# Nanobody substitutions at a strand-and-loop surface of ApaG

A lone arginine, carried on a loop, was the only positively charged residue in the site this nanobody addressed on the bacterial protein ApaG. The rest of the site comprised strands rich in small side chains, a helical glutamate and glutamine, and further loop residues, both greasy and acidic. All structures and outcomes described here were computed with a structural model, so they are plausible predictions that no experiment has checked.

Target sequence: MDHLDPNRLIKIDVVTRFLPEQSDQESHRFVFAYDITISNQLNQPVQLLSRRWVVTDGNEHVQEIEGEGVVGEQPVIQPNESYQYTSGTVLATRVGSMYGHYTMETASGERFDAPIPAFTLAQPNALH

Starting nanobody sequence: EVQLVESGGGLVQAGGSLRLSCVASGITVGTAFLAWYRQPPGNERDWVATIFGDEIRYADSVKGRFTVSRDNAKNTLYLQMNSLEPEDTATYYCWDKFNEIWGQGTLVTVSS

This is the structural model for those sequences.
């Protein structure tokens, strides 16, 4: 009980949106935003260092993306606080999915991956 | 089809101000994911600021001195640069994430 992996105390919530003004059905461009909230339930600060994403479209084509930080930042999230950001992605299909992780580091120097549960990207009314 | 055209660069003394413009065509600035980057002479391109929806974010080196804004009627993104330092000397680019398009850049030179 006393030796919990720190990733269990990082809560990740995702809300997705379709962006019609950035999309073009004729050119098979379907743009989505995802709003992410990262909550630190640890008793020490944690810094987000990097991200890794696996994006799968409706044709099962897989793209892997990684990079430092998110939206140009490597935020330090204080205990019992949250960090929110919005980003987005382009799919060739009207539906797809994403999952991945953030690599994080505690103030005491422990590095760990906080998993991002899979979520769906879908154009409204794509299910018919 | 999609184009980004920067302007407003020039020579300015340290402590001065400049306003850069990025005129877009083929996309709607109000809903795009846009950024400013800069490339100092002989160096790599550095992130400056990002705007997407209501979120605006700045690099630590420019916070409090630079401000991003847009004018949807003119389909234009702006970078207001105040309290300029010689270290701000660079070619400034705007970038559209979703189309992966760069502008041609505008040179800013800050003299001491």
């Amino acid at each position: 009980m006393d030796h919990l992996d720190p990733n269990r105390l990082i809560k990740i919530d995702v809300v997705t949106r379709f962006l019609p003004e950035q999309s073009d059905q004729e050119s098979h461009r379907f743009v989505f935003a995802y709003d992410i909230t990262i909550s630190n339930q640890l008793n020490q600060p944690v810094q987000l260092l990097s991200r890794r994403w696996v994006v799968t479209d409706g044709n099962e084509h897989v793209q892997e993306i990684e990079g430092e930080g998110v939206v140009g930042e490597q935020p330090v999230i204080q205990p019992n606080e949250s960090y929110q950001y919005t980003s987005g992605t382009v799919l060739a299909t009207r539906v797809g999915s994403m999952y991945g992780h953030y690599t994080m580091e505690t103030a005491s120097g422990e590095r760990f991956d906080a998993p991002i549960p899979a979520f769906t990207l879908a154009q409204p009314n794509a299910l018919h | 089809e999609v184009q980004l055209v920067e302007s407003g660069g020039g020579l300015v003394q340290a402590g001065g101000s400049l306003r850069l413009s990025c005129v877009a065509s083929g996309i709607t600035v109000g809903t795009a994911f846009l950024a400013w980057y800069r490339q100092p002479p002989g160096n790599e391109r550095d992130w400056v600021a990002t705007i997407f929806g209501d979120e605006i974010r700045y690099a630590d080196s420019v916070k409090g001195r630079f401000t991003v804004s847009r004018d949807n009627a003119k389909n234009t993104l702006y970078l207001q640069m105040n309290s300029l330092e010689p270290e701000d000397t660079a070619t400034y680019y705007c970038w559209d994430k979703f189309n992966e398009i760069w502008g041609q850049g505008t040179l800013v030179t800050v003299s001491s």

Residues are numbered sequentially along each chain, without an antibody numbering scheme. In the starting model, the binder's CDR1 met target Glu21 and Gln22, CDR2 lay along the target strand around Thr86, and CDR3 reached the arginine, target Arg29. Each candidate carried one substitution and was compared with the parent sequence, meaning the best design up to that point.

## The helical edge and the CDR3 contacts

Thr31→Val, in CDR1, came out behind in the prediction. The threonine had rested against target Glu21 and hydrogen-bonded to both Glu21 and Gln22. Valine, similar in shape but with a methyl in place of the hydroxyl, still touched both residues, though it bonded only through its backbone, to Gln22. This polar edge of the target seemed to reward the hydroxyl itself.

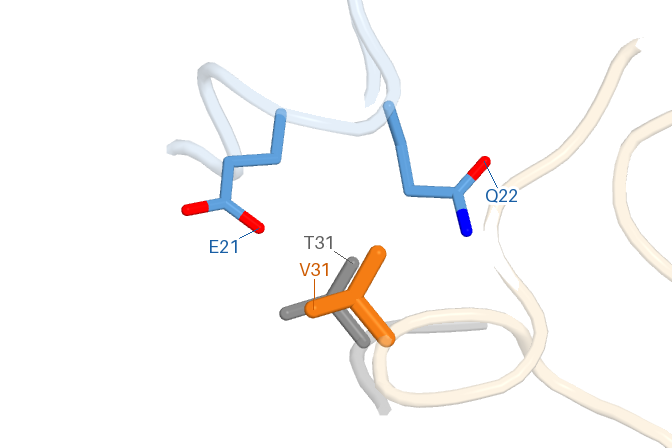
Thr31→Val beside target Glu21 and Gln22, with the old side chain in gray, the new one in orange and target residues in blue. Dashes in these pictures mark polar contacts in a single prediction; the text goes by what most predictions agree on, which may be fewer bonds.

Lys97→Arg, in CDR3, was expected to reduce affinity greatly. Lysine had donated a hydrogen bond to target Ser87. Arginine kept that bond and added another to the backbone of target Gly88, so the contacts did not explain the loss. Its broad guanidinium group may have been harder to accommodate against the strand.

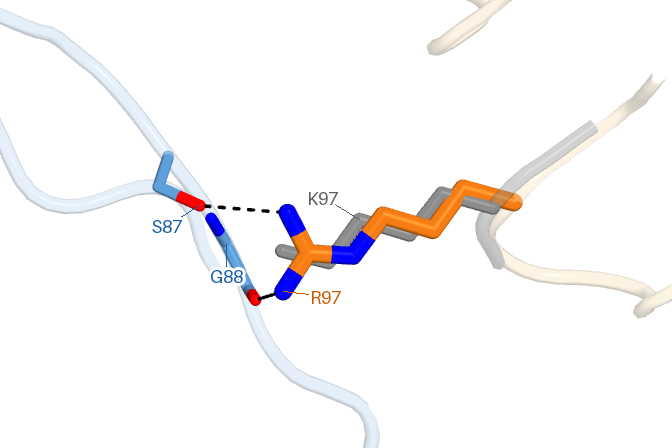
Lys97→Arg with target Ser87 and Gly88.

With Lys97→Asn, predicted binding was also sharply reduced. The model could not settle on a bound arrangement, leaving no new contacts to compare with the lysine's bond to target Ser87. Asparagine is short and neutral, and together with the arginine result this suggested a need for lysine's particular combination of reach and a compact charged tip.

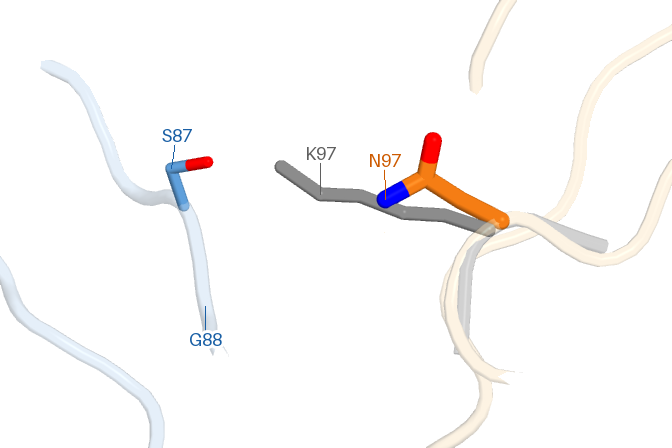
Lys97→Asn near target Ser87 and Gly88.

The CDR3 candidate Phe98→Leu was predicted to bind far more weakly. The phenyl ring had covered a largely nonpolar patch formed by target Leu19, Val31, Gly88 and Val90, while the residue's backbone bonded to target Arg29. No reliable placement emerged with leucine. Glycine leaves a strand's backbone exposed, and a flat ring probably covered that surface better than a smaller, branched side chain could.

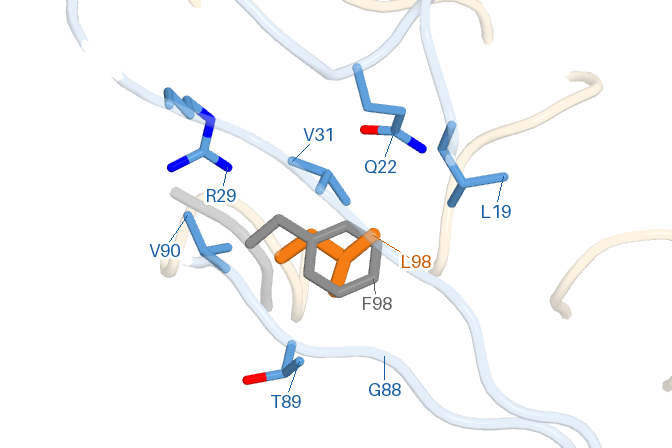
Phe98→Leu among target residues including Leu19, Arg29, Val31, Gly88 and Val90.

## The Glu73 loop and the CDR1 rim

Arg57→Gln, in CDR2, fell far behind the parent sequence in the prediction. Arginine had lain against target Val71 and Glu73, formed a salt bridge with Glu73, and hydrogen-bonded to target Tyr83 and the backbone of Gln84. The glutamine complex was too uncertain to interpret. Being shorter and uncharged, glutamine presumably could not tie the acidic loop to the neighboring strand in the same way.

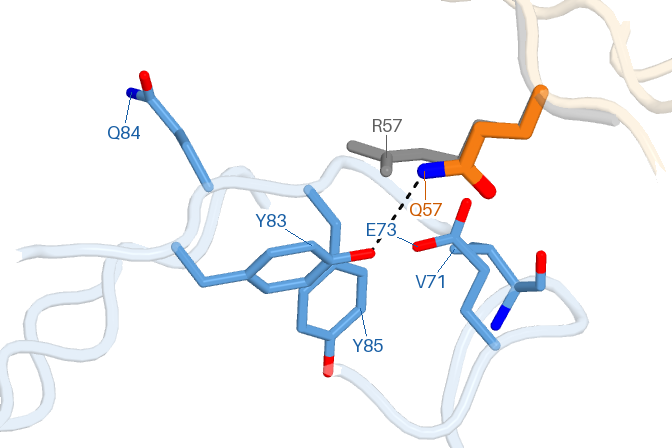
Arg57→Gln with target Val71, Glu73, Tyr83, Gln84 and Tyr85.

In CDR1, Ala32→Val caused a large drop in predicted binding. Alanine had only grazed target Gln22, and the valine candidate gave no trustworthy bound structure. So slight a contact could not account for the result, although a larger side chain might have disturbed the shape of the loop.

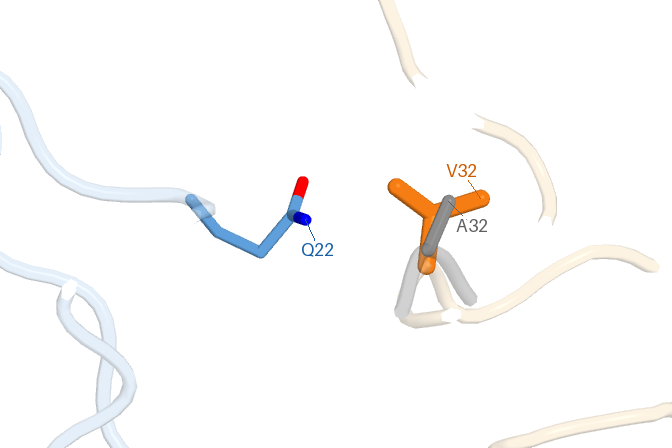
Ala32→Val beside target Gln22.

Thr28→Ser, also in CDR1, was expected to reduce affinity. The threonine's backbone had hydrogen-bonded to target Gln22, whereas serine made no lasting contact. Binder Thr31 gained a backbone bond to Gln22, and framework Trp47 gained contact with target Glu73, but these did not compensate. The threonine side chain may have served indirectly, by holding its own backbone in position.

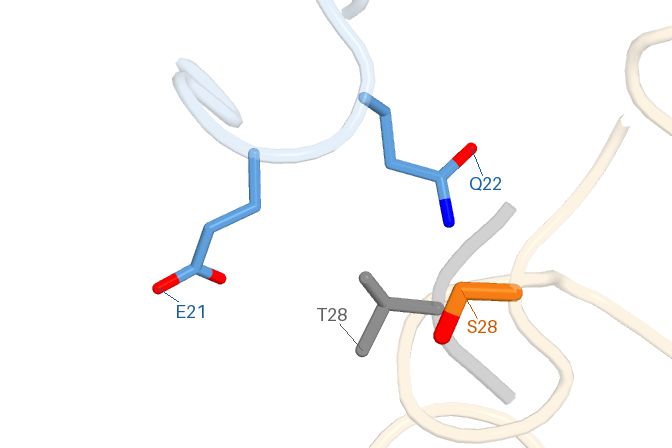
Thr28→Ser near target Glu21 and Gln22.

The Thr31→His candidate was predicted to bind more weakly. Histidine stayed against target Glu21 but, like valine, exchanged the threonine's side-chain hydrogen bonds for a backbone bond to target Gln22. Farther away, binder Trp47 and Arg57 gained packing against target Glu73 and Tyr83, respectively. Binder Phe52 lost contact with target Ser87, however, and binder Glu55 lost its packing and side-chain bond with target Thr86. Polarity alone apparently could not replace a small hydroxyl-bearing residue.

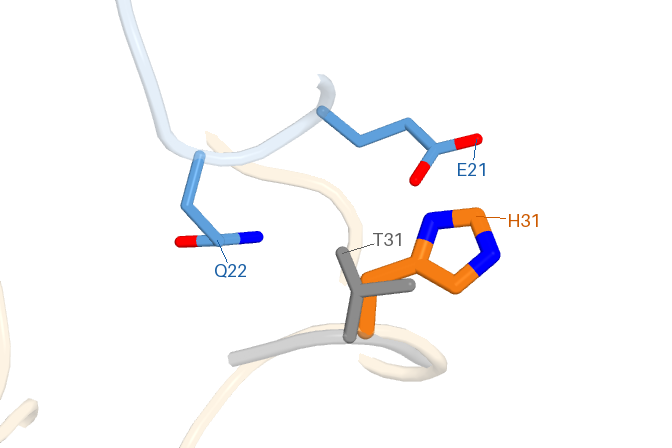
Thr31→His with target Glu21 and Gln22.

## Val71 and the central strand

Thr50→Ser, at the start of CDR2, came out ahead in the prediction and became the parent sequence. Threonine had only brushed target Val71, and serine had no persistent target contact, so the contacts offered no explanation. One possibility was that a side chain without threonine's β-branch fitted more easily beside the target loop.

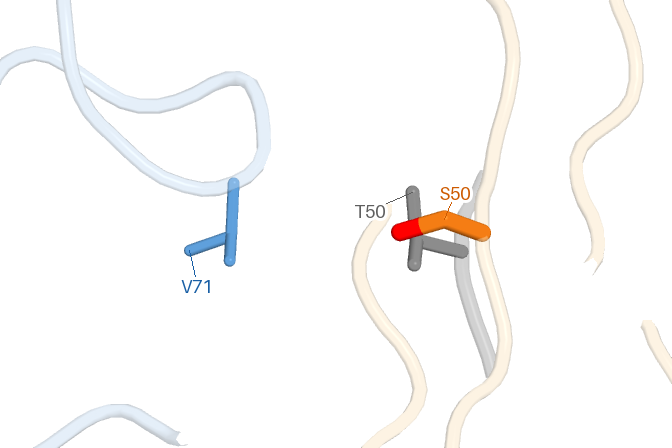
Thr50→Ser beside target Val71.

On this Ser50 background, the CDR1 substitution Phe33→Arg greatly reduced predicted binding. In the parent sequence, the ring had sat against target Val71 and Ser87. With arginine, the model found no convincing complex. Replacing a nonpolar ring with a charge that is costly to bury likely suited this spot poorly.

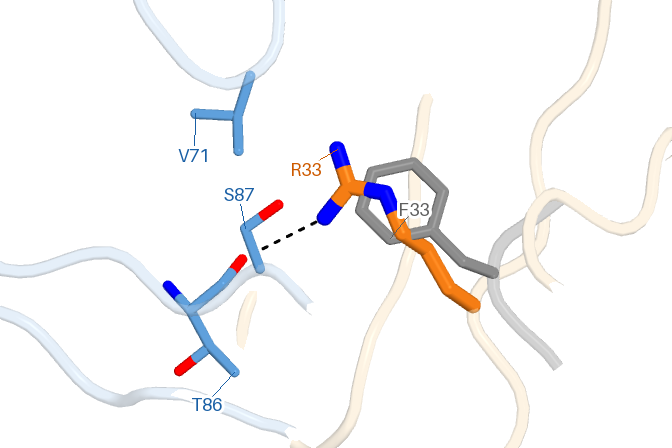
Phe33→Arg with target Val71, Thr86 and Ser87.

Arg57→Tyr came out behind in the prediction. Tyrosine kept contact with target Val71, leaned on Tyr85 and bonded to the backbone of Thr86. It gave up the salt bridge to target Glu73 and the bonds to Tyr83 and Gln84, and binder Glu55 lost its own bond to the Thr86 backbone. A long aromatic side chain could occupy the space, but seemingly could not make up for the arginine's charged network.

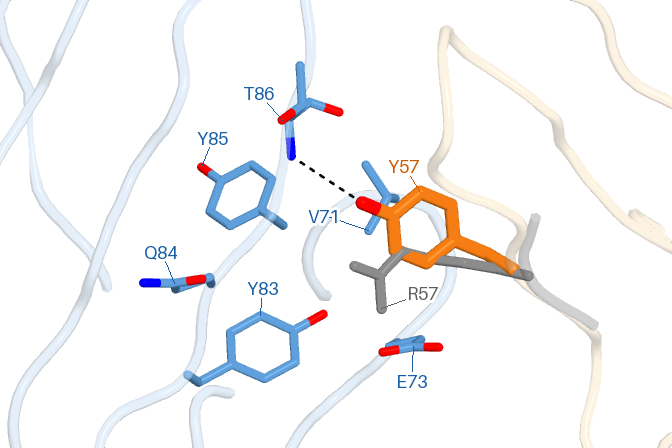
Arg57→Tyr among target Val71, Glu73 and Tyr83 through Thr86.

Predicted binding was reduced by Phe52→Met in CDR2. Phenylalanine had spanned target Leu19, Ala33, Thr86 and Ser87, and methionine retained all of these except Leu19. The flexible thioether preserved hydrophobic character but appeared to lack the breadth needed to cover the whole patch.

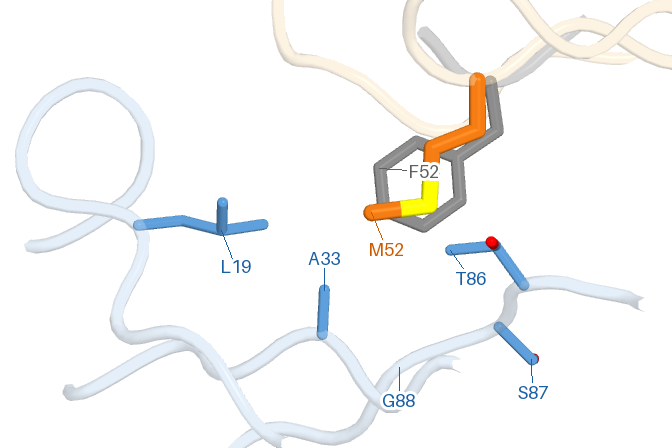
Phe52→Met with target Leu19, Ala33, Thr86, Ser87 and Gly88.

Phe52→Trp was expected to reduce affinity severely. In place of the phenyl ring's fit between target Leu19 and the central strand, there was no dependable bound geometry. The larger indole may have exceeded the available room, which would mean that size mattered here as well as aromaticity.

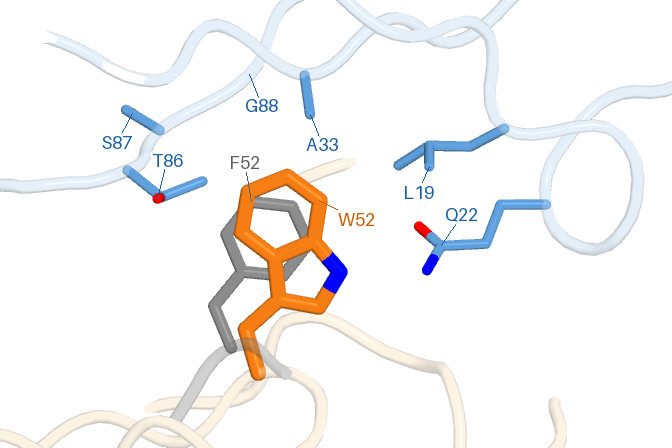
Phe52→Trp among target residues including Leu19, Gln22, Ala33, Thr86 and Ser87.

## CDR1 beside Gln22

Ala32→Asn finished far behind the parent sequence in the prediction. Asparagine, like alanine, made only glancing contact with target Gln22, and the differences appeared elsewhere. Binder Thr31 gained a backbone bond to Gln22, while binder Thr28 lost its backbone bond to that residue and binder Phe98 lost its backbone bond to target Arg29. Taken with the valine result, this suggested that extra bulk at position 32, polar or not, shifted how the loops sat on the target.

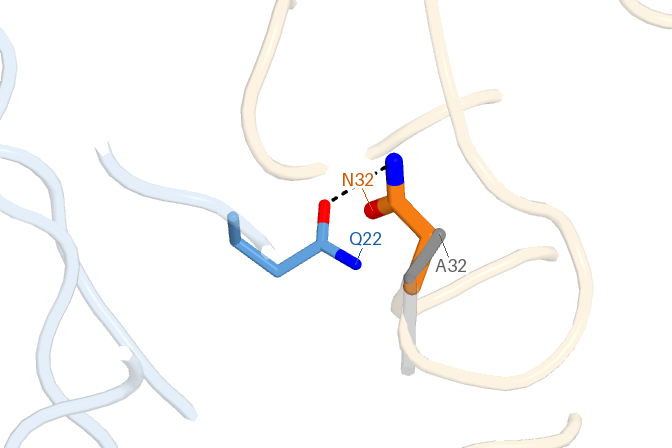
Ala32→Asn beside target Gln22.

With Thr28→His, the nanobody was predicted to bind more weakly. Histidine merely skimmed target Glu21 and Gln22, and the backbone hydrogen bond to Gln22 was gone. A smaller and a larger replacement had now both lost this bond, consistent with threonine supporting the local conformation of CDR1.

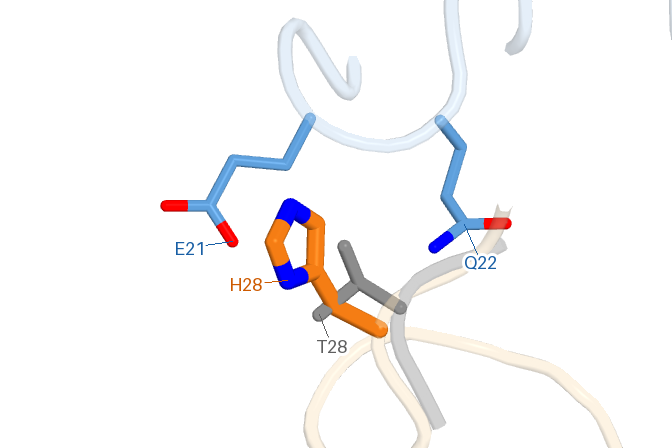
Thr28→His near target Glu21 and Gln22.

## From the Val71 backbone to Arg29

Ser50→Asn improved predicted binding and was carried forward as the parent sequence. Where serine had made no stable contact, asparagine hydrogen-bonded to the backbone of target Val71. Relative to the Ser50 model, binder Lys97 also gained bonds to target Ser87 and the Gly88 backbone, and binder Phe98 gained contact with target Gln22. The amide reaches farther than a serine hydroxyl without restoring a β-branch, which plausibly let it engage the loop and helped CDR3 settle.

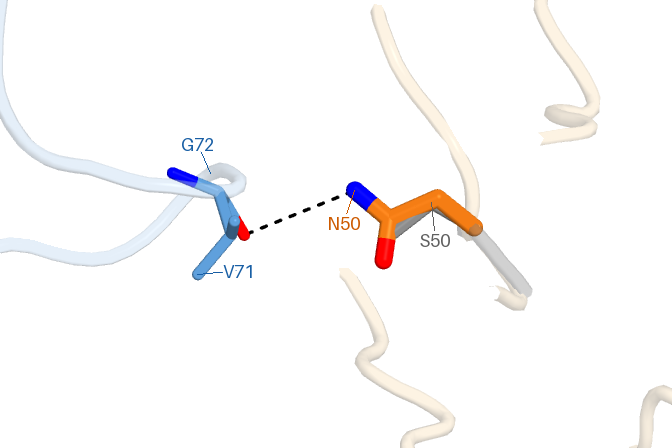
Ser50→Asn with target Val71 and Gly72.

Made on the Asn50 background, Phe33→Ile was predicted to bind much more weakly. The ring had rested on target Val71 in this parent, whereas isoleucine touched target Ser87 instead. Binder Phe52 lost its contact with Ser87, and binder Glu55 no longer lay against target Tyr85 and Thr86. Hydrophobicity alone therefore seemed insufficient, and the ring may also have helped seat CDR2 along the strand.

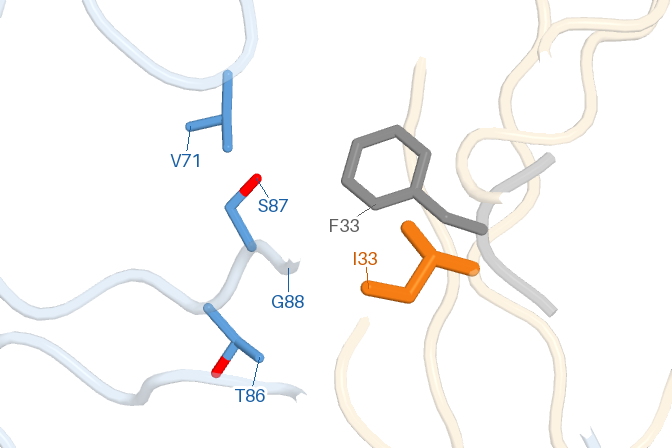
Phe33→Ile with target Val71, Thr86, Ser87 and Gly88.

Phe52→Ser lowered predicted affinity by a wide margin. The model could not place this candidate with any certainty. A small polar side chain presumably left bare the surface that phenylalanine had covered on target Leu19, Ala33, Thr86 and Ser87. Of the replacements tried here, methionine was the closest to phenylalanine in size and had cost the least.

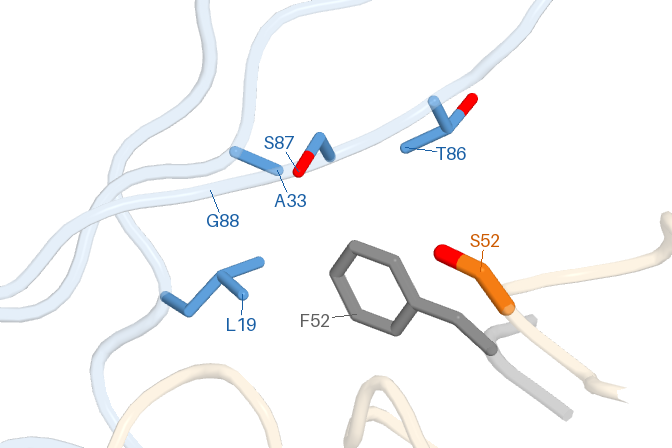
Phe52→Ser near target Leu19, Ala33, Thr86, Ser87 and Gly88.

Asn99→Ile, in CDR3, came out far behind in the prediction. Asparagine had hydrogen-bonded to target Arg29, and the isoleucine candidate yielded no well-defined complex. An amide oxygen is a natural acceptor for a guanidinium group, so the loss probably reflected setting a hydrocarbon beside a charge that needed a polar partner.

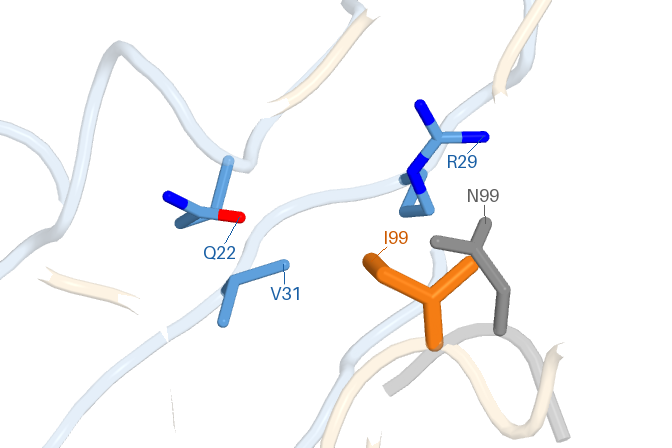
Asn99→Ile with target Gln22, Arg29 and Val31.

## The whole interface

The best design overall was the Asn50 candidate, which differed from the start only by Thr50→Asn, reached by way of serine. It was predicted to bind more tightly than the starting nanobody, and its interface was modelled with confidence.

Final nanobody sequence: EVQLVESGGGLVQAGGSLRLSCVASGITVGTAFLAWYRQPPGNERDWVANIFGDEIRYADSVKGRFTVSRDNAKNTLYLQMNSLEPEDTATYYCWDKFNEIWGQGTLVTVSS

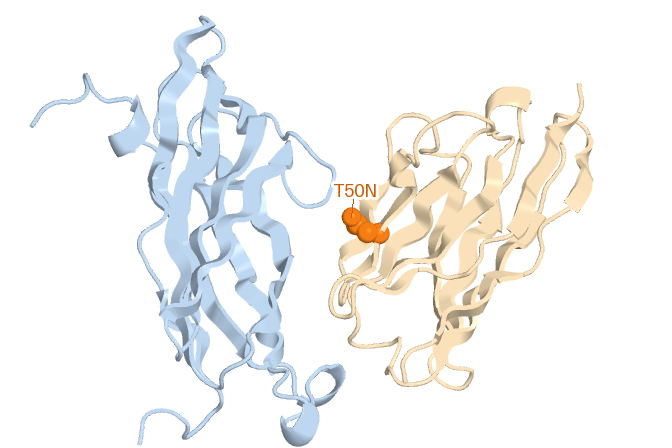
The final complex, with ApaG in pale blue, the nanobody in pale orange and the substituted Asn50 side chain as orange spheres.

The predictions favored a binder with phenylalanine at positions 33, 52 and 98, laid over target Val71, Leu19 and the small residues of the strands. Around these rings they favored closely matched polar groups: Arg57 for target Glu73, Lys97 for target Ser87 and Gly88, Asn99 for target Arg29, and Asn50 for the backbone of target Val71. Binder Trp47 against target Gly72 and binder Glu55 along target Tyr85 and Thr86 also belonged to the interface, but neither was varied.

Beside the target's helical Glu21 and Gln22, the model preferred threonine at binder positions 28 and 31 and a small alanine at 32. The changes to avoid, by these predictions, were resizing the phenyl rings or making them aliphatic or polar, adding bulk at 32, removing the charge at 57, and replacing a hydrogen-bonding side chain with a hydrocarbon. Even arginine for lysine at 97 was strongly disfavored. The predicted gains came at position 50, which had scarcely met the target at first and where an amide could reach the target's backbone.